Antibody variants against a bacterial DUF6876 domain-containing protein

The target was a bacterial DUF6876 domain-containing protein, or possibly one domain of it: MCDNNQRRQEIEANLSQFCGSTTFYRHPLFRGFLYTEGVQYLAEAAEAYWLIDCILSHQINPKVKNNPDLQEFQLWQLVVSEDQTAVLTCLRDTDDPVLSQEIGYTDFCLPEISFYLCNKTLMLKSEY

The starting binder was an antibody Fv, with heavy and light variable domains: VH: QVQLQQSGPRLVRPSQTLSLTCAISGDSITIEISSWNWIRQSPSRGLEWLGYTDYDGSWRNDYAVSVKSRITVNPDTSRNQFTLQLNSVTPEDTALYYCARNNQDAGLDYWGQGTLVTVSS VL: QSALTQPASVSGSPGQSITISCTGTSSDIGGYATVSWYQQHPDKAPKVLLYYLNYRASGVSSRFSGSKSGNTASLTISGLQAEDQADYHCSSSNRNSYFVFGGGTKLTVL

Predicted structure:
Amino acid sequence: MCDNNQRRQEIEANLSQFCGSTTFYRHPLFRGFLYTEGVQYLAEAAEAYWLIDCILSHQINPKVKNNPDLQEFQLWQLVVSEDQTAVLTCLRDTDDPVLSQEIGYTDFCLPEISFYLCNKTLMLKSEY
Amino acid sequence: QVQLQQSGPRLVRPSQTLSLTCAISGDSITIEISSWNWIRQSPSRGLEWLGYTDYDGSWRNDYAVSVKSRITVNPDTSRNQFTLQLNSVTPEDTALYYCARNNQDAGLDYWGQGTLVTVSS
Amino acid sequence: QSALTQPASVSGSPGQSITISCTGTSSDIGGYATVSWYQQHPDKAPKVLLYYLNYRASGVSSRFSGSKSGNTASLTISGLQAEDQADYHCSSSNRNSYFVFGGGTKLTVL
Repeated sequence: MCDNNQRRQEIEANLSQFCGSTTFYRHPLFRGFLYTEGVQYLAEAAEAYWLIDCILSHQINPKVKNNPDLQEFQLWQLVVSEDQTAVLTCLRDTDDPVLSQEIGYTDFCLPEISFYLCNKTLMLKSEY
Repeated sequence: QVQLQQSGPRLVRPSQTLSLTCAISGDSITIEISSWNWIRQSPSRGLEWLGYTDYDGSWRNDYAVSVKSRITVNPDTSRNQFTLQLNSVTPEDTALYYCARNNQDAGLDYWGQGTLVTVSS
Repeated sequence: QSALTQPASVSGSPGQSITISCTGTSSDIGGYATVSWYQQHPDKAPKVLLYYLNYRASGVSSRFSGSKSGNTASLTISGLQAEDQADYHCSSSNRNSYFVFGGGTKLTVL
């Protein structure tokens, strides 16, 4: 396995360069949703397509689907613990969680990452 | 109500192509919230997803790695149906084959009746 | 072989609650909300019971519920009835496939 510190540093440096997106990718299973160039990069570089799928898989949850504010804007945060467990949380706003999902093991190399889902488009916070 | 009706031969010789058809009623094959899937079931492997086709302004496919080199799933918009073609079959491809709709809001919610396909000399 | 592990069989008496497990990894059950459960009676196609964790499909009794902890999903059937005797299949997404299935569990109602 590669050195996670080196991999993390490379990904973090490259993520800061995504300020917007001109190309959008349609999700192959959750076809009503798009994601940005920055999300595509993260998914490839961090082997994190599962994270995109996981976030979008929650959109049919009544706690999400039936919340009008969440149809316009969602904050998604992944926090990875030292023991390689993680928690994925959907929030209406900072400190306003709606749901969370425990992840039993991940080798995701960043200690945390956040996304916005705005009008069915998943993006990095820097691309908002 | 959505119904999926399967058709196709039940006996195929080794090295030939298995070809099955799934006709859709009560829904359009071009409805963007749905994908159209083939799944098979055998005693040794249980249920096994094979692949799908869907429409989002253009046709797309994806296939299970185990069969990706041999499989094609083709839509037919004029007949509102889709087909499975599995090339170069062996006896290990003997299974009960199902077509199924994946609905974004309900999972694999409608299944065809199943077609038992035997691959034998 | 199956990507997800289920017990081959479970049994229970009418009125009891039973649980069927489905164990995967963090790359499927542990990391995805797309866990589904299917009921299959003999000579019938599977029928979706639960999808996307714990949503019951239309017409499915509230006696059926799903949960997960870590890399193990569970289907619980409360108030067991004779018609619950069937095969039960779990499924999840993973990195390379939209549907990976468990090997199936035969439920016998005694």

The site combined a target loop running from Arg26 to Phe33 with a neighbouring helix and the residues just beyond it. In the starting design, heavy Asp56 and Asp54 formed salt bridges with target Arg26 and Arg31, respectively, and heavy Asp105 paired with target Lys65. The light chain covered the more hydrophobic part of the target, Pro28, Leu29, Phe30 and Ile60, mostly with tyrosines.

All structures and binding outcomes here were computed, and none was measured. Residues are numbered sequentially along each chain, without an antibody numbering scheme.

Trial 1. Glutamine went in place of both heavy Asp54 and light Gly30. The aspartate had lain against target Arg31 in a salt bridge, while the glycine had made no consistent contact. The variant ranked worse than the starting design. It could not be placed reliably on the target, so there were no new contacts to read. Either glutamine might have fitted poorly, and their effects could not be separated.

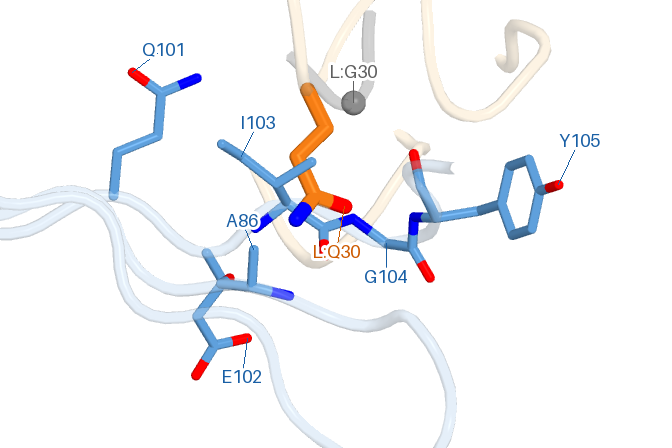
Glutamine (orange) in place of light Gly30 (gray), overlaid on the earlier pose, with target Ala86 and Gln101 to Tyr105 in blue. These views use one predicted model apiece and draw its polar contacts as dashes; some don't hold up in repeat predictions, and the text doesn't count them.

Trial 2. The single mutation was glutamine in place of heavy Ser35, a CDR-H1 residue that had only grazed target Arg31. This ranked lower than the start and gave no dependable pose. Perhaps the longer side chain lacked room beside the target loop.

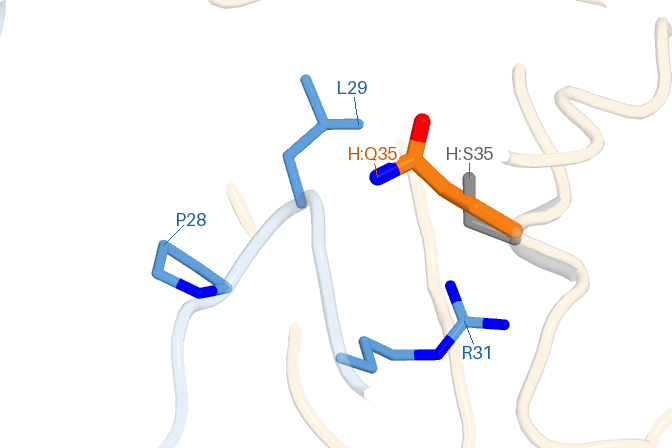
Glutamine in place of heavy Ser35, overlaid on the earlier pose, with target Pro28, Leu29 and Arg31.

Trial 3. Aspartate in place of heavy Arg60 was paired with arginine in place of light Asn94. Heavy Arg60 had rested on target Arg31, close to both its positive charge and that of target Arg26; the asparagine had no regular partner. The pair ranked far worse than the start, and its placement was uncertain. Removing a like-charge repulsion would ordinarily be expected to help, so either the old arginine's packing mattered or the new light-chain arginine was disruptive.

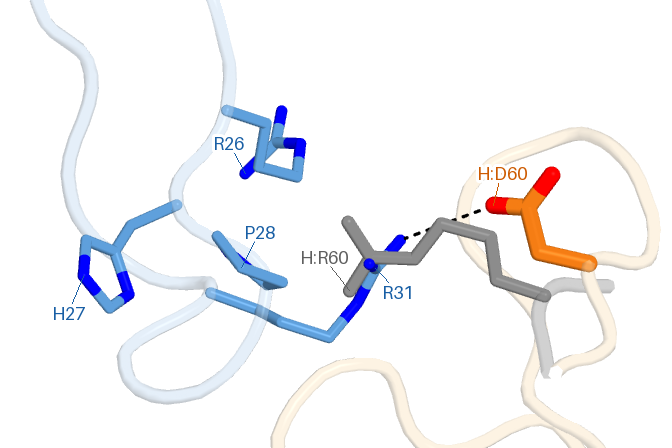
Aspartate in place of heavy Arg60, with target Arg26, His27, Pro28 and Arg31.

Trial 4. This trial put glutamate in place of heavy Asp56 and threonine in place of light Tyr32. The aspartate had paired with target Arg26, and the tyrosine had brushed target Trp50, Tyr49 and Asp53. The result ranked far lower, leaving the start as the running best. No trustworthy pose emerged. A longer acid can spoil a salt bridge's geometry despite keeping its charge, but the loss of the aromatic ring could equally have been responsible.

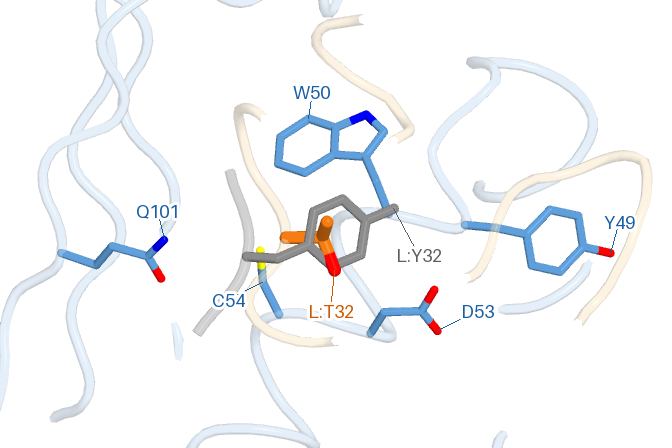
Threonine in place of light Tyr32, with target Tyr49, Trp50, Asp53, Cys54 and Gln101.

Trial 5. Tyrosine went in place of light Ser93, in CDR-L3, where the serine had scarcely reached target Leu29. The design ranked far better and became the running best. The tyrosine lay against target His27, Pro28, Leu29 and Asp53, and the binder shifted. Heavy Gln104 gained a hydrogen bond to the backbone of target Arg31, and light Arg95 met target Tyr49. Meanwhile heavy Asp105 lost its salt bridge to target Lys65, and light Tyr98 left target Leu29. The ring probably filled a space between loop and helix that serine was too small to occupy.

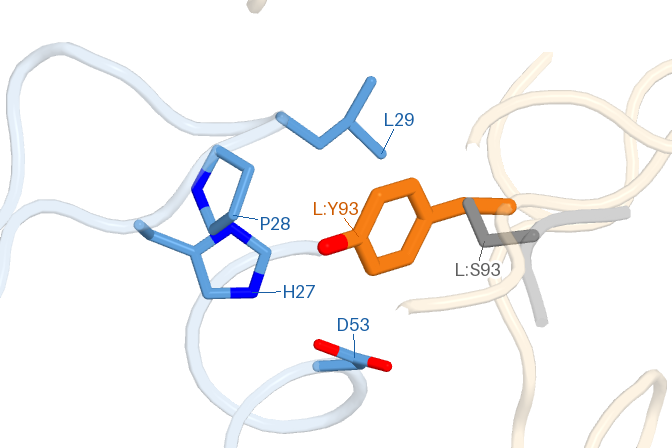
Tyrosine in place of light Ser93, with the old binder overlaid on the new pose beside target His27, Pro28, Leu29 and Asp53.

Trial 6. With light Tyr93 carried forward, alanine was put in place of light Tyr52, whose ring had spanned target Phe30, Ser57 and Ile60. It ranked worse than the running best. Of those contacts, alanine kept only Ile60. Heavy Gln104 also came off target Phe30 and heavy Asp105 off target Ile60, although CDR-L1 gained contacts along the helix. The ring appeared to be useful cover for this hydrophobic patch.

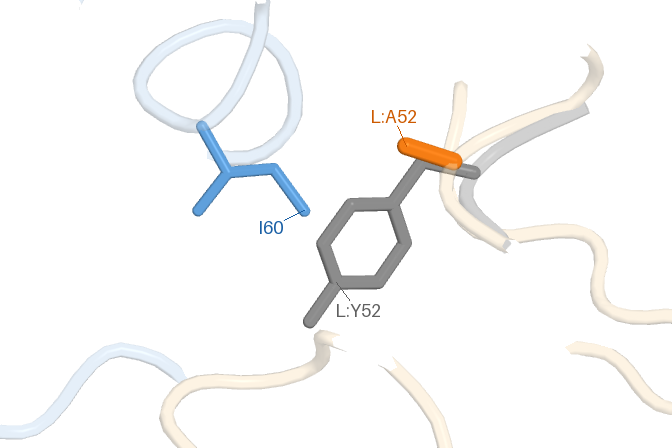
Alanine in place of light Tyr52, with the old binder overlaid on the new pose beside target Ile60.

Trial 7. Histidine in place of heavy Glu32 came with lysine in place of light Tyr32. The glutamate had hydrogen-bonded through its backbone to target Arg31, and the tyrosine had by now settled against target Cys54 and Gln101. The variant ranked about level with the running best and was not kept. Histidine preserved the backbone bond, while lysine lay along target Trp50 and formed a salt bridge with target Asp53. Heavy Gln104, however, lost its bond to target Arg31, so gains and losses may have cancelled.

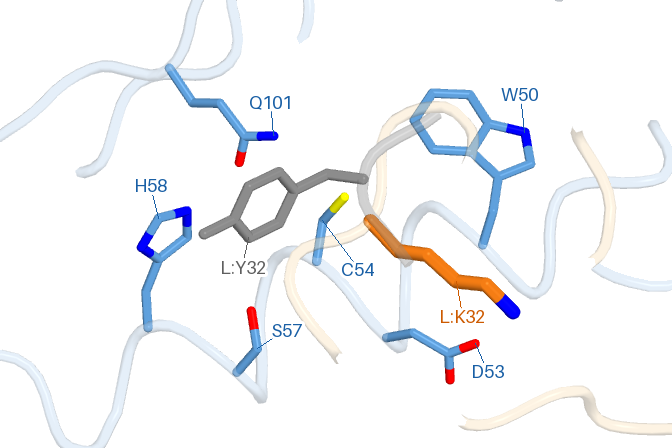
Lysine in place of light Tyr32, with target Trp50, Asp53, Cys54, Ser57, His58 and Gln101.

Trial 8. The mutations were glutamate in place of heavy Gln104 and leucine in place of light Tyr98. The glutamine had touched target Phe30 and hydrogen-bonded to the backbone of target Arg31 and Gly32; the tyrosine had sat on target Pro28 and bonded to its backbone. Together they ranked lower than the running best. Glutamate only skimmed target Arg31 and Gly32, and leucine contacted target Leu29 instead of Pro28. Both positions had given up hydrogen bonds to the loop, a plausible cause of the drop.

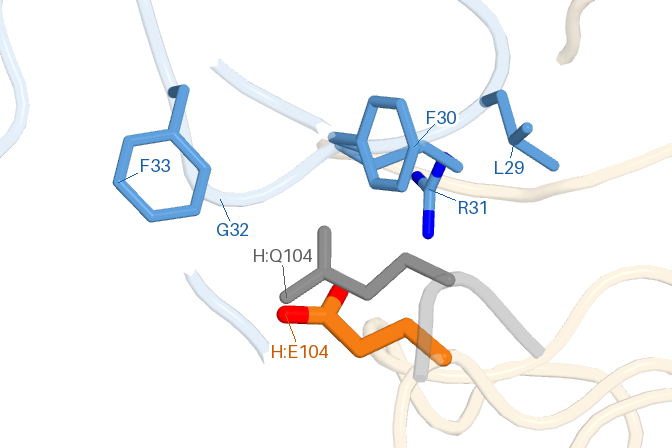
Glutamate in place of heavy Gln104, with target Leu29 to Phe33.

Trial 9. Arginine in place of light Tyr98 was tried alone, again replacing the ring that held target Pro28. This variant ranked far worse. Arginine found no lasting contact, and a new salt bridge between heavy Glu32 and target Arg26 did not compensate. A flexible, charged side chain was probably a poor substitute for an aromatic face against proline.

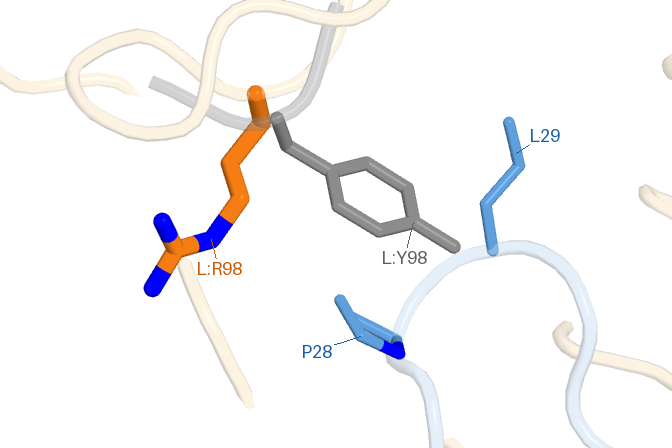
Arginine in place of light Tyr98, with target Pro28 and Leu29.

Trial 10. Isoleucine went in place of heavy Glu32, whose contact had been its backbone hydrogen bond to target Arg31. The design ranked higher and took over as the running best. The backbone bond survived, isoleucine packed against target Arg26, and light Tyr32 picked up target Trp50. Arginine offers a nonpolar stem as well as a charge, and isoleucine may have used that surface where neither glutamate nor histidine had.

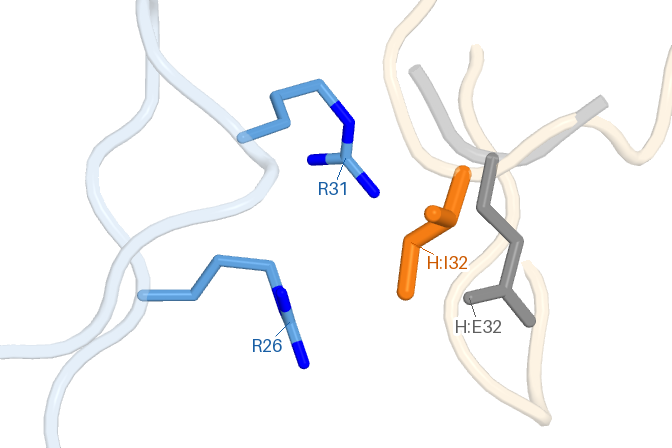
Isoleucine in place of heavy Glu32, with target Arg26 and Arg31.

Trial 11. The design carrying light Tyr93 and heavy Ile32 received glutamate in place of heavy Gln104, which had contacted target Phe30 and the backbone of Arg31 and Gly32. It ranked worse. Glutamate kept the hydrogen bond to target Gly32 but lost the bond to Arg31 and the packing on Phe30. Heavy Tyr55 also lost its backbone bond to target Arg31. Unlike an amide, a carboxylate cannot donate a hydrogen bond, which may have mattered in these surroundings.

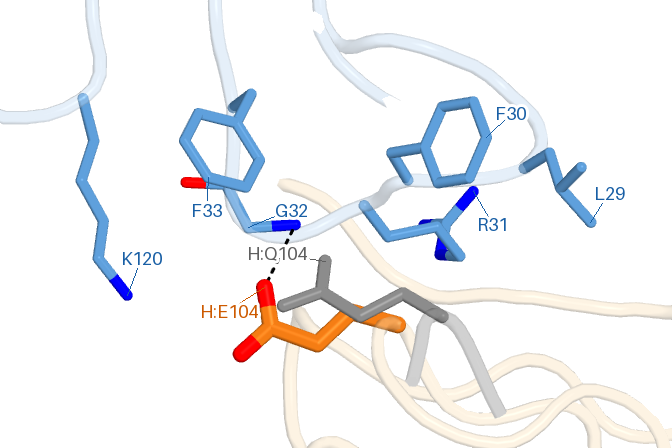
Glutamate in place of heavy Gln104, with target Leu29 to Phe33 and Lys120.

Trial 12. In CDR-H3, leucine went in place of heavy Asn102 and aspartate in place of heavy Gln104. The asparagine had made glancing contact with target Leu29, while the glutamine had engaged target Phe30 to Gly32. The combination ranked far lower than the running best. Leucine added no real packing, and aspartate held target Phe30 and Gly32 but missed Arg31. Heavy Tyr55 again lost its bond, heavy Asp105 left target Ile60, and heavy Arg60 approached the like charge of target Arg26. These costs may have accumulated, though neither mutation could be blamed alone.

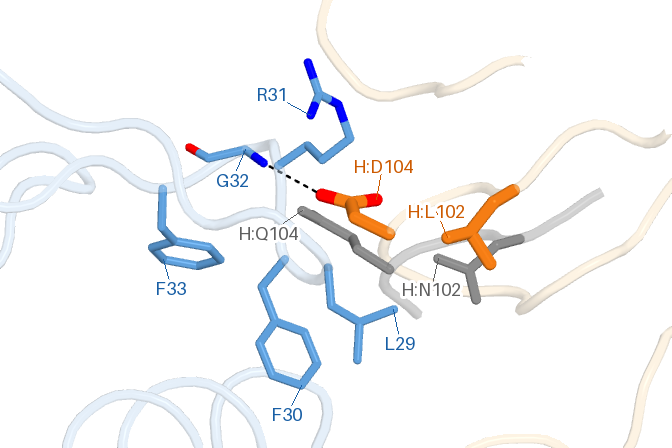
Aspartate in place of heavy Gln104 and leucine in place of heavy Asn102, with target Leu29 to Phe33.

Trial 13. Aspartate was put in place of light Tyr93, which in the running best rested on target Pro28 and Leu29. The variant ranked far worse, with no reliable pose. Like the original serine, aspartate was presumably too small for the space, and it may also have been repelled by target Asp53.

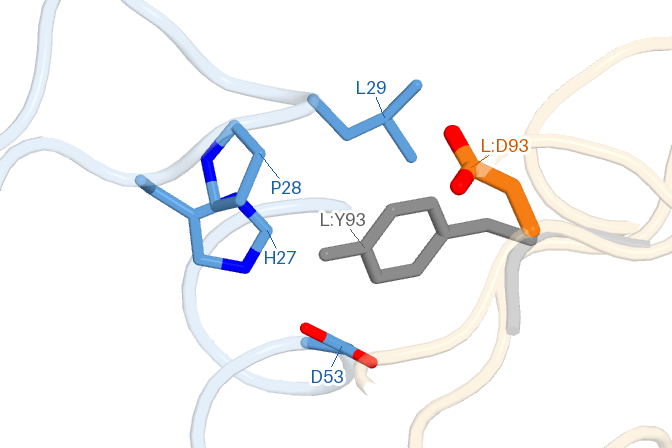
Aspartate in place of light Tyr93, overlaid on the earlier pose, with target His27, Pro28, Leu29 and Asp53.

Trial 14. Phenylalanine went in place of light Tyr32, which had touched target Trp50, Cys54 and Ile103 and hydrogen-bonded to the backbone of target Tyr105. The ranking was essentially unchanged, and tyrosine stayed. Phenylalanine made no persistent contact, while light Thr34 moved from target Asp53 to Phe30. That so much contact could vanish at little cost suggested that it had contributed little.

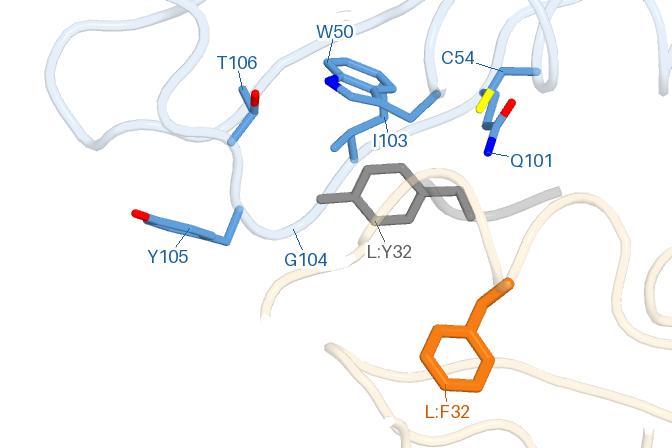
Phenylalanine in place of light Tyr32, with target Trp50, Cys54, Gln101 and Ile103 to Thr106.

Trial 15. Alanine in place of heavy Asp54 was combined with glutamate in place of heavy Gln104. The aspartate had formed a salt bridge with target Arg31, and the glutamine had lain along target Phe30 to Gly32. This pair ranked better and became the running best. Alanine hardly reached target Arg31, while glutamate kept the Phe30 packing and the Gly32 hydrogen bond. Light Thr34 gained target Phe30, light Tyr32 left target Trp50, and heavy Arg60 no longer sat near the charge of target Arg31. Since the glutamate alone had ranked worse on the same parent, alanine made the difference, though it was never tried by itself. Removing one acid may have accommodated another near the same loop.

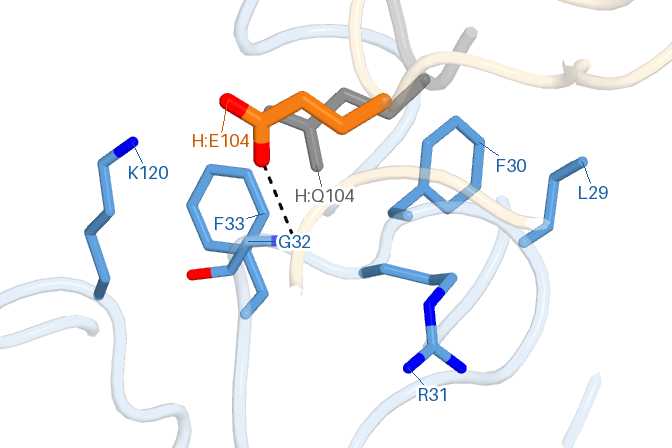
Glutamate in place of heavy Gln104, shown with target Leu29 to Phe33 and Lys120.

The design from trial 15 was the best overall and ranked far higher than the start. It carried light Tyr93 with heavy Ile32, Ala54 and Glu104, and its interface was predicted with confidence.

Its sequence was: VH: QVQLQQSGPRLVRPSQTLSLTCAISGDSITIIISSWNWIRQSPSRGLEWLGYTAYDGSWRNDYAVSVKSRITVNPDTSRNQFTLQLNSVTPEDTALYYCARNNEDAGLDYWGQGTLVTVSS VL: QSALTQPASVSGSPGQSITISCTGTSSDIGGYATVSWYQQHPDKAPKVLLYYLNYRASGVSSRFSGSKSGNTASLTISGLQAEDQADYHCSSYNRNSYFVFGGGTKLTVL

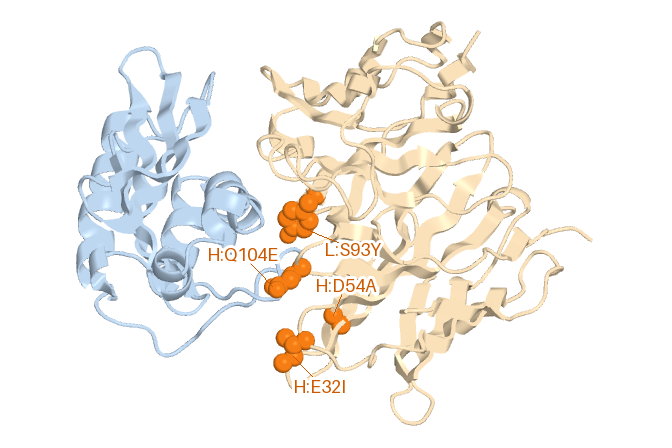
The whole final complex, with the target pale blue, the binder pale orange and the side chains that differ from the start as orange spheres.

For this target, the predictions favored aromatic cover from the light chain: Tyr93 between target Leu29 and Asp53, Tyr98 on target Pro28, and Tyr52 across target Phe30 and Ile60. Small or charged replacements at these positions ranked lower. Light Tyr51 and Tyr55 also covered target Ile60, and light Arg95 paired with target Glu44, but these were never varied. Light position 32 seemed more permissive.

On the heavy chain, the predictions favored a hydrophobic side chain at position 32 against target Arg26, with heavy Asp56 retained as that arginine's salt-bridge partner. Target Arg31 was held by backbone hydrogen bonds from heavy Ile32, Ser34 and Tyr55, and its salt bridge to heavy position 54 was dispensable in the best design. Heavy position 104 was best served by a side chain reaching both target Phe30 and the Gly32 backbone, either glutamine or glutamate accompanied by heavy Ala54. The predictions argued against lengthening heavy Ser35 to glutamine, and against an acid at heavy position 104 while heavy Asp54 remained.